# Fitting a minibinder to a restriction endonuclease

A histidine sits among the charged residues of a loop in our target, a restriction endonuclease. Elsewhere, the site includes a helix bearing leucine and tyrosine, and a neighboring strand.

The target sequence is: MADIKQIYIDRLKEIINKSYQILIHKLGNGSLNAQNEASFQLEFAYILKTIGNLYEFNLDDKFHLELESYIKLTEKSPKSRSNQARVDLVAIYKNKDVSVRCAIELKFFKKENHREPNNRYDVFQDLKNLELYKKHEVDFCYFILGTNHAHYYNQEEYSIGTGDFDFRHSKTYQKGKLLKYNTKKPHGGPISLENDYTFYWDSINNLHFLKVEV

The 94-residue minibinder starts as: QTRRERRARAMRRFMNFMERQYPGFRRRARRNGNNGGFSSAEKDEMQRGYLFVSRFLDEEEEDERDRRRRRDREDDEDLDEEELERLRRRRRRR

Folding the sequences together gives this model.
Amino acid sequence: MADIKQIYIDRLKEIINKSYQILIHKLGNGSLNAQNEASFQLEFAYILKTIGNLYEFNLDDKFHLELESYIKLTEKSPKSRSNQARVDLVAIYKNKDVSVRCAIELKFFKKENHREPNNRYDVFQDLKNLELYKKHEVDFCYFILGTNHAHYYNQEEYSIGTGDFDFRHSKTYQKGKLLKYNTKKPHGGPISLENDYTFYWDSINNLHFLKVEV
Amino acid sequence: QTRRERRARAMRRFMNFMERQYPGFRRRARRNGNNGGFSSAEKDEMQRGYLFVSRFLDEEEEDERDRRRRRDREDDEDLDEEELERLRRRRRRR
Repeated sequence: MADIKQIYIDRLKEIINKSYQILIHKLGNGSLNAQNEASFQLEFAYILKTIGNLYEFNLDDKFHLELESYIKLTEKSPKSRSNQARVDLVAIYKNKDVSVRCAIELKFFKKENHREPNNRYDVFQDLKNLELYKKHEVDFCYFILGTNHAHYYNQEEYSIGTGDFDFRHSKTYQKGKLLKYNTKKPHGGPISLENDYTFYWDSINNLHFLKVEV
Repeated sequence: QTRRERRARAMRRFMNFMERQYPGFRRRARRNGNNGGFSSAEKDEMQRGYLFVSRFLDEEEEDERDRRRRRDREDDEDLDEEELERLRRRRRRR
């Protein structure tokens, strides 16, 4: 028996997945350009709003986007006010019966910024944050990454010092695995995630894109 | 481009998005001093829009610093250990 809320969760996922496919083909084929992460975010937001509006089938169906939205973390500590997290996008599908929310984090890595492997660490940190958000105000999450640097997608091997932070095409993360730097000056502390992930990339010309459901 | 020009562009992009979500928004935004013309949702989104514009400007400045840093020196501190070892091997061969 299908849960009524699950029907609308699936609809919101369809909106996001179609919007992602449109975005990556426009960027990869050059009809859109993203100069930085903020541009990537805004172009995605335009497409999301366009596609989401087409899915308002009934008069009371509403698709809504929030840019730079806050998610309130629950009260397991006295730091409730300090437990707000700012998320790049929150997509919301609602009507009189349901309200479904998805948090979306975006990254756009540029080869010329020379920030690998710390960018690889930051991806896993984003996944961990999204796993936390899913426990609070959102029903599911997406992490979406675009890059012009093939190292994240298909580098043959990484060093022992940073090789744990690996989301290359077809690689898996097994839940509970501890990821850490083995370098003198680590960018951040160890990370473990609560879910299994398999990383399937989309490559279109010189751009590479990753979408991960959390 | 100057910071002022970058801010104006980022704000125009955000205002275009606001018009897409809230038809008539630009007309209401041009009205001076009347917050009564905005819904609670519009006011909240405007606040987030200022954060977005700030992020856009900060990101462009950080990208500029990163490009200048790379131009002036080797970027060994950002490479993983394997990339550093390859770079050292190339330098020895030269």

Every structure and outcome here is computed rather than measured, so all statements about binding are predictions. Each trial is compared with the baseline, the best design so far.

## The binder's helices

What happens when phenylalanine 17 goes to lysine, glutamate 59 to alanine, glutamate 81 to leucine and glutamate 82 to asparagine? The starting binder has no reliable pose, so their original contacts are unknown. The set is predicted to weaken binding and is dropped. The variant cannot be placed either, leaving the cause open.

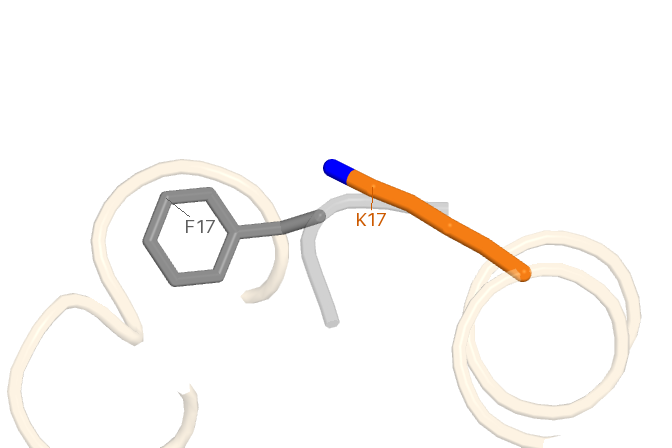
Phenylalanine 17 to lysine, with the old binder overlaid on the new pose, the old side chain gray and the new orange; target residues, blue in these close-ups, are too distant to appear. Throughout, dashed lines are the polar contacts of just the one model drawn; only those that persist from model to model count as bonds in the text.

What about glutamate 59 to asparagine alone, in helix 3? Again there are no starting contacts to consult. This too is predicted to diminish binding and is discarded, with no dependable pose to explain why.

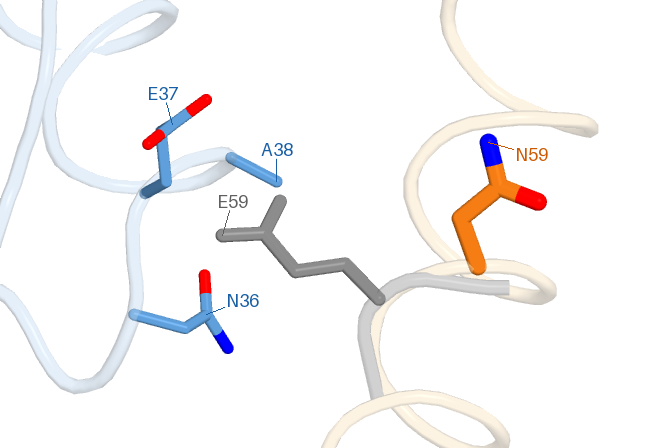
Glutamate 59 to asparagine, beside the target's Asn36, Glu37 and Ala38.

## Around the target's loops

How does arginine 70 to histidine fare, farther along helix 3? The arginine has no established partner. The change is predicted to strengthen binding and enters the baseline. A credible pose emerges, with the binder's His70 against the target's His114. A mostly neutral ring probably suits this spot better than a positive charge near the target's Arg115.

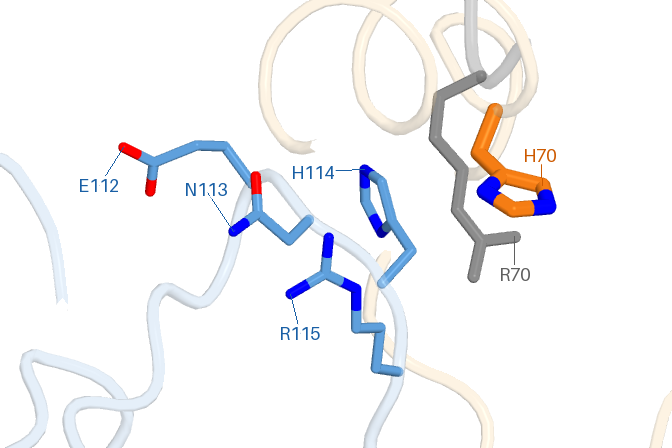
Arginine 70 to histidine, with the target's Glu112, Asn113, His114 and Arg115.

What does aspartate 80 to serine do? This binder loop residue touches and hydrogen bonds to the target's Thr183. Predicted binding is about the same, so the baseline stands. Serine makes no lasting contact, while elsewhere one salt bridge forms and another breaks. The hydrogen bond appears dispensable.

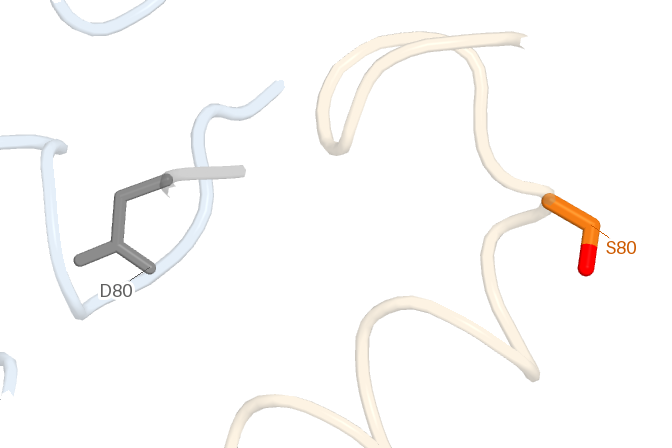
Aspartate 80 to serine, with the old binder overlaid on the new pose and no target residue near enough to draw.

What follows from aspartate 66 to arginine? In helix 3, the aspartate forms a salt bridge with the target's Arg115. The change is predicted to weaken binding sharply and is rejected. The pose becomes uncertain, probably because reversing the charge turns attraction into repulsion.

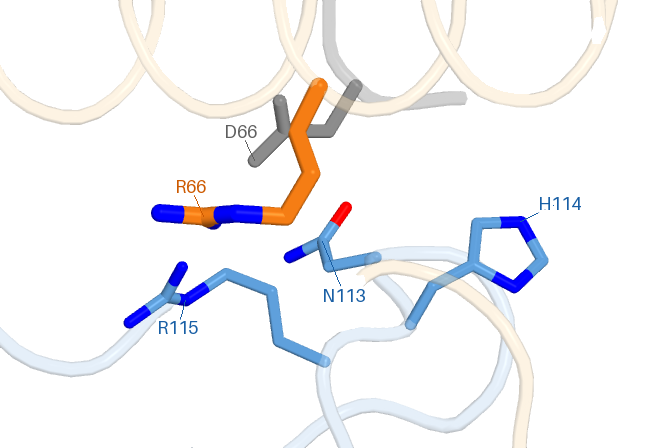
Aspartate 66 to arginine, near the target's Asn113, His114 and Arg115.

## Along the target's helix

How do arginine 13 to isoleucine, phenylalanine 52 to tyrosine, aspartate 78 to glutamate and glutamate 82 to proline combine? The binder's Arg13 meets Leu42, Glu43 and Tyr46, and its Phe52 rests on Ala38, Gln41 and Leu42. Its Asp78 pairs with Arg120 and hydrogen bonds to Ser159 and Thr162, while its Glu82 touches Lys184 and Lys185. Predicted binding falls steeply, and the set is dropped. No reliable pose survives. Proline could disturb helix 4, or tyrosine's hydroxyl could fit poorly, but neither is isolated.

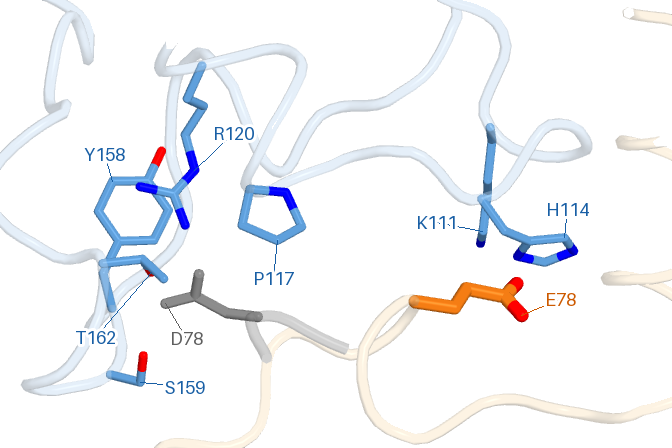
Aspartate 78 to glutamate, with the variant overlaid on the earlier pose near the target's Arg120, Tyr158, Ser159 and Thr162.

And phenylalanine 52 to alanine by itself? This removes the ring lying on the target's Ala38, Gln41 and Leu42. It is predicted to diminish binding greatly, so phenylalanine stays. The binder again loses its defined placement, suggesting that a methyl group cannot cover this largely nonpolar patch.

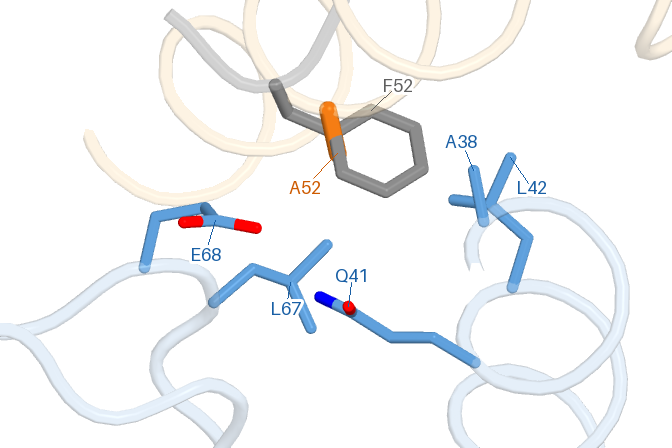
Phenylalanine 52 to alanine, facing the target's Ala38, Gln41 and Leu42.

What does arginine 20 to phenylalanine bring to helix 1? The arginine leans on the target's Tyr46 and hydrogen bonds to Thr50. The change is predicted to boost binding and is kept. The new ring packs against Tyr46, Lys49 and Thr50, and the binder's Arg48 gains contact with Leu67 and Ser69. Covering the tyrosine and lysine's hydrocarbon stem plausibly outweighs the lost hydrogen bond.

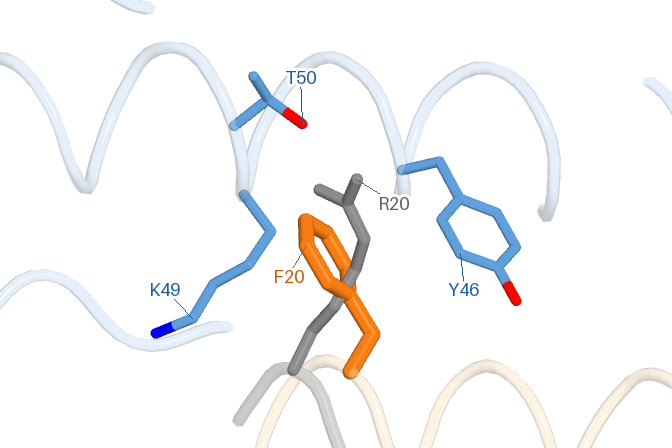
Arginine 20 to phenylalanine, with the target's Tyr46, Lys49 and Thr50.

## Between the target's helix and strand

What comes of glutamine 21 to tryptophan, phenylalanine 52 to leucine, phenylalanine 56 to isoleucine and glutamate 81 to leucine? The binder's Gln21 touches Lys49 and His64 and hydrogen bonds to Leu65's backbone. Its Phe52 covers the Leu42 patch, its Phe56 touches Ala38, and its Glu81 grazes Asn118. Predicted binding hardly moves, and the baseline remains. The pose shifts: the binder's Trp21 reaches Ala45 and Leu67, but its Arg13 loses Leu42 and Glu43, so gains may offset losses. Its Leu52 keeps phenylalanine's partners, hinting that nonpolar bulk can serve there without a ring.

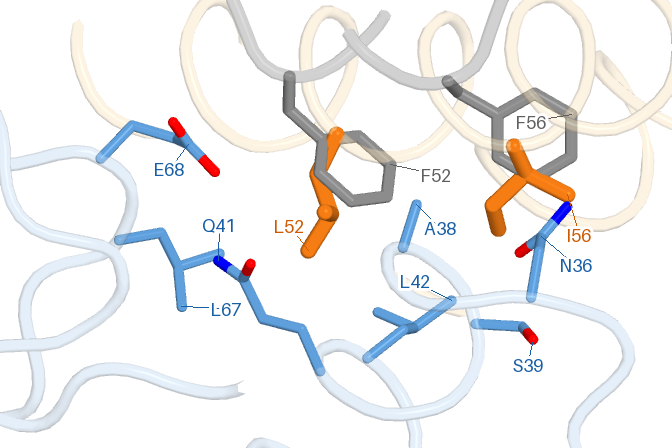
Phenylalanine 52 to leucine and phenylalanine 56 to isoleucine, near the target's Asn36, Ala38, Gln41 and Leu42.

## The edges of the interface

Does glutamate 83 to aspartate matter? This helix 4 residue only brushes the target's Lys184. Predicted binding is essentially unchanged, and glutamate is retained. The shorter side chain has no stable partner, consistent with a peripheral position.

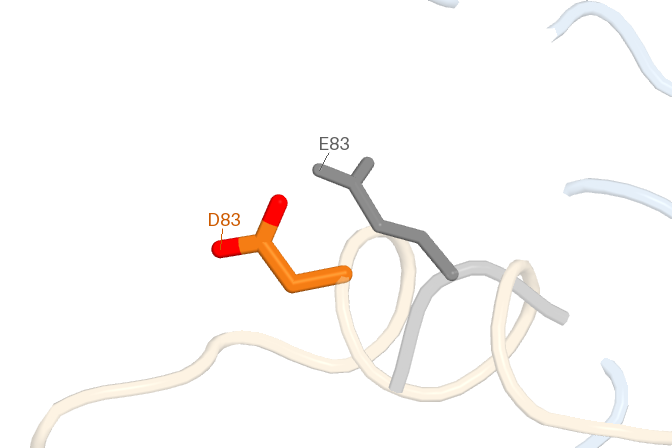
Glutamate 83 to aspartate, with the old binder overlaid on the new pose and no target residue within drawing range.

What about glutamine 21 to serine, glutamate 45 to asparagine, glutamate 59 to aspartate and aspartate 80 to isoleucine? The binder's Gln21 bonds to Leu65's backbone, and its Glu59 to the backbone of Glu37 and Ala38. Its Glu45 skims the strand around Glu66, and its Asp80 now only grazes the Thr183 area. Together they are predicted to weaken binding severely and are discarded. The pose is no longer reliable. Shortening two backbone-binding side chains may contribute, though the changes cannot be separated.

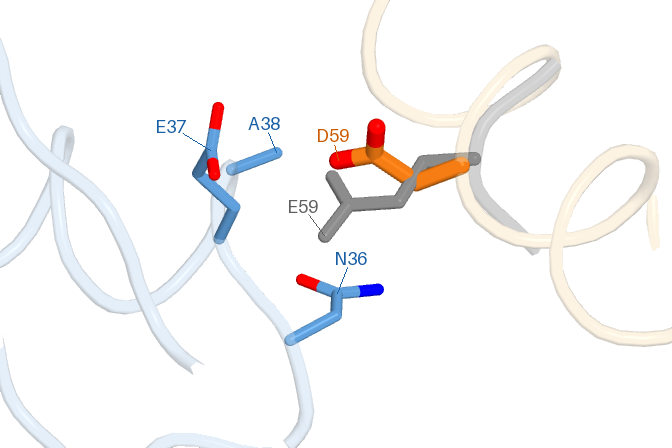
Glutamate 59 to aspartate, beside the target's Asn36, Glu37 and Ala38.

## Across the target's helix and strand

How do arginine 13 to methionine, leucine 51 to arginine and phenylalanine 56 to tyrosine fare? The binder's Arg13 engages Ser39, Leu42 and Glu43, its Leu51 lies on Glu68 and Tyr70, and its Phe56 touches Ala38. The trio is predicted to strengthen binding and becomes the baseline. Methionine retains only Leu42, and tyrosine stays on Ala38. The binder's Arg51 keeps leucine's partners and adds a hydrogen bond to Glu68's backbone. A positive charge may suit that acidic neighborhood, but credit belongs to the group.

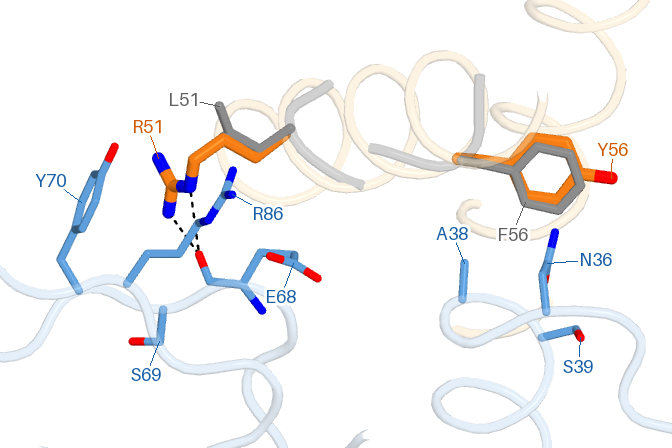
Leucine 51 to arginine and phenylalanine 56 to tyrosine, with the target's Ala38, Glu68, Tyr70 and Arg86.

What happens with phenylalanine 14 to tyrosine, glutamate 59 to asparagine, glutamate 60 to valine and histidine 70 to phenylalanine? The binder's Phe14 and Glu60 lightly touch Leu67 and Asn36, respectively. Its Glu59 bonds to the backbone of Glu37 and Ala38, and its His70 meets His114. This combination is predicted to boost binding and is carried forward. In a shifted pose, the binder's Tyr14 settles on Leu67, its Phe70 stays on His114, and its Val60 remains marginal. Its Asn59 preserves the backbone bonds without a negative charge beside Glu37. That change was unfavorable alone in the starting design, so it may depend on context or simply ride along.

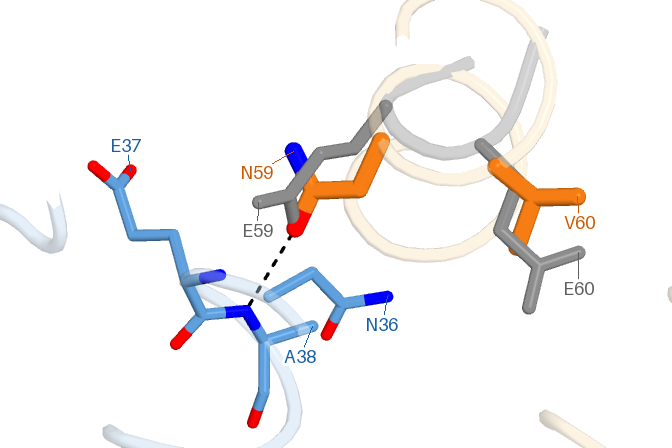
Glutamate 59 to asparagine and glutamate 60 to valine, near the target's Asn36, Glu37 and Ala38.

## The target's loop and strand

What is the effect of arginine 73 to asparagine? From a binder loop, the arginine rests against the target's His114. Predicted binding stays roughly level, and the baseline holds. Asparagine finds no steady partner, and the binder's Asp78 loses its bonds to Arg120 and Ser159. The contacts do not explain why this costs so little.

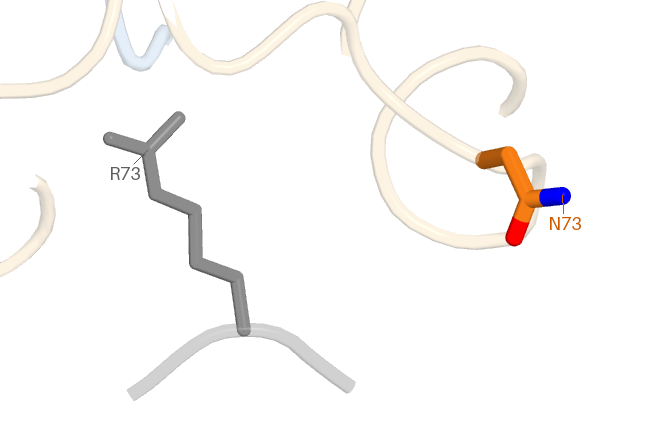
Arginine 73 to asparagine, with the old binder overlaid on the new pose and no target residue close enough to show.

What does arginine 48 to isoleucine do? In helix 3, the arginine lies along the target's Glu66 and Leu67, forming a salt bridge with the former. The change is predicted to diminish binding substantially and is rejected. Isoleucine touches Leu67 and Glu68 but cannot pair with an acid. The binder's Tyr14 also loses Leu67, and its Phe17 loses Lys49 and Leu65, suggesting that the arginine helps seat both helices.

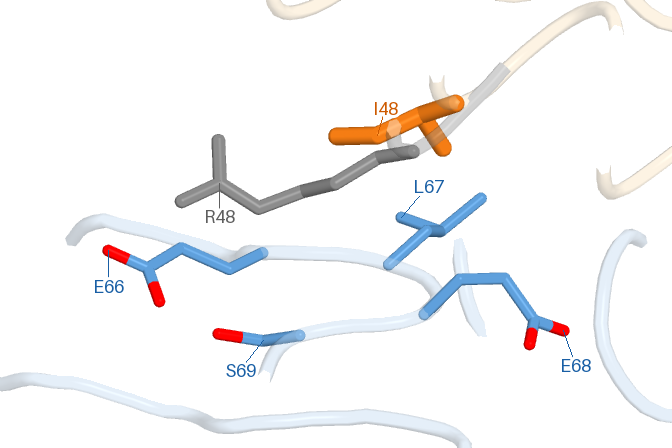
Arginine 48 to isoleucine, against the target's Glu66, Leu67, Glu68 and Ser69.

## What this target wants

The best design comes from the thirteenth trial and is predicted to bind far more strongly than the start: QTRRERRARAMRMYMNFMEFQYPGFRRRARRNGNNGGFSSAEKDEMQRGYRFVSRYLDNVEEDERDRRRFRDREDDEDLDEEELERLRRRRRRR

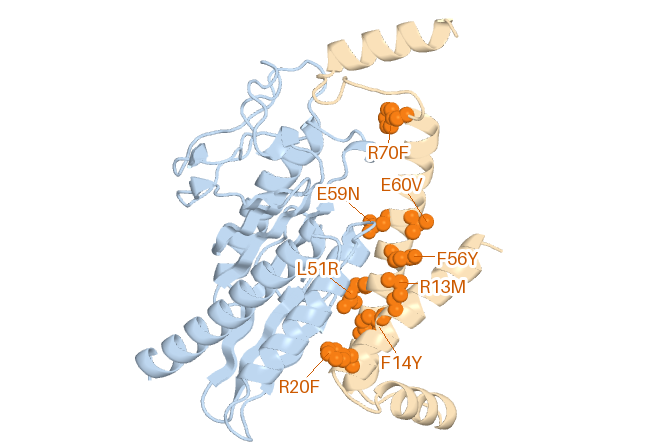
The final complex, with the target pale blue, the binder pale orange and side chains that differ from the start as orange spheres.

The predictions favor large nonpolar side chains along the target's helix: the binder's Phe52 on Ala38 and Leu42, and its Phe20 on Tyr46 and Lys49. Between them, the binder's Phe17 spans helix and strand, though it is never changed alone. At binder position 70, they favor a ring against the target's His114.

Around this core, they favor complementary charges, especially the binder's Arg48 opposite Glu66 and its Asp66 opposite Arg115. In the final model, the binder's Arg55 also pairs with Glu37, Glu68 and Asp88, while its Gln21, Arg51 and Asn59 hydrogen bond to target backbone.

Binder positions 73, 80 and 83 appear tolerant of the changes tried. The predictions argue against shrinking position 52 to alanine, putting a positive charge at 66, or trading the salt bridge at 48 for nonpolar packing.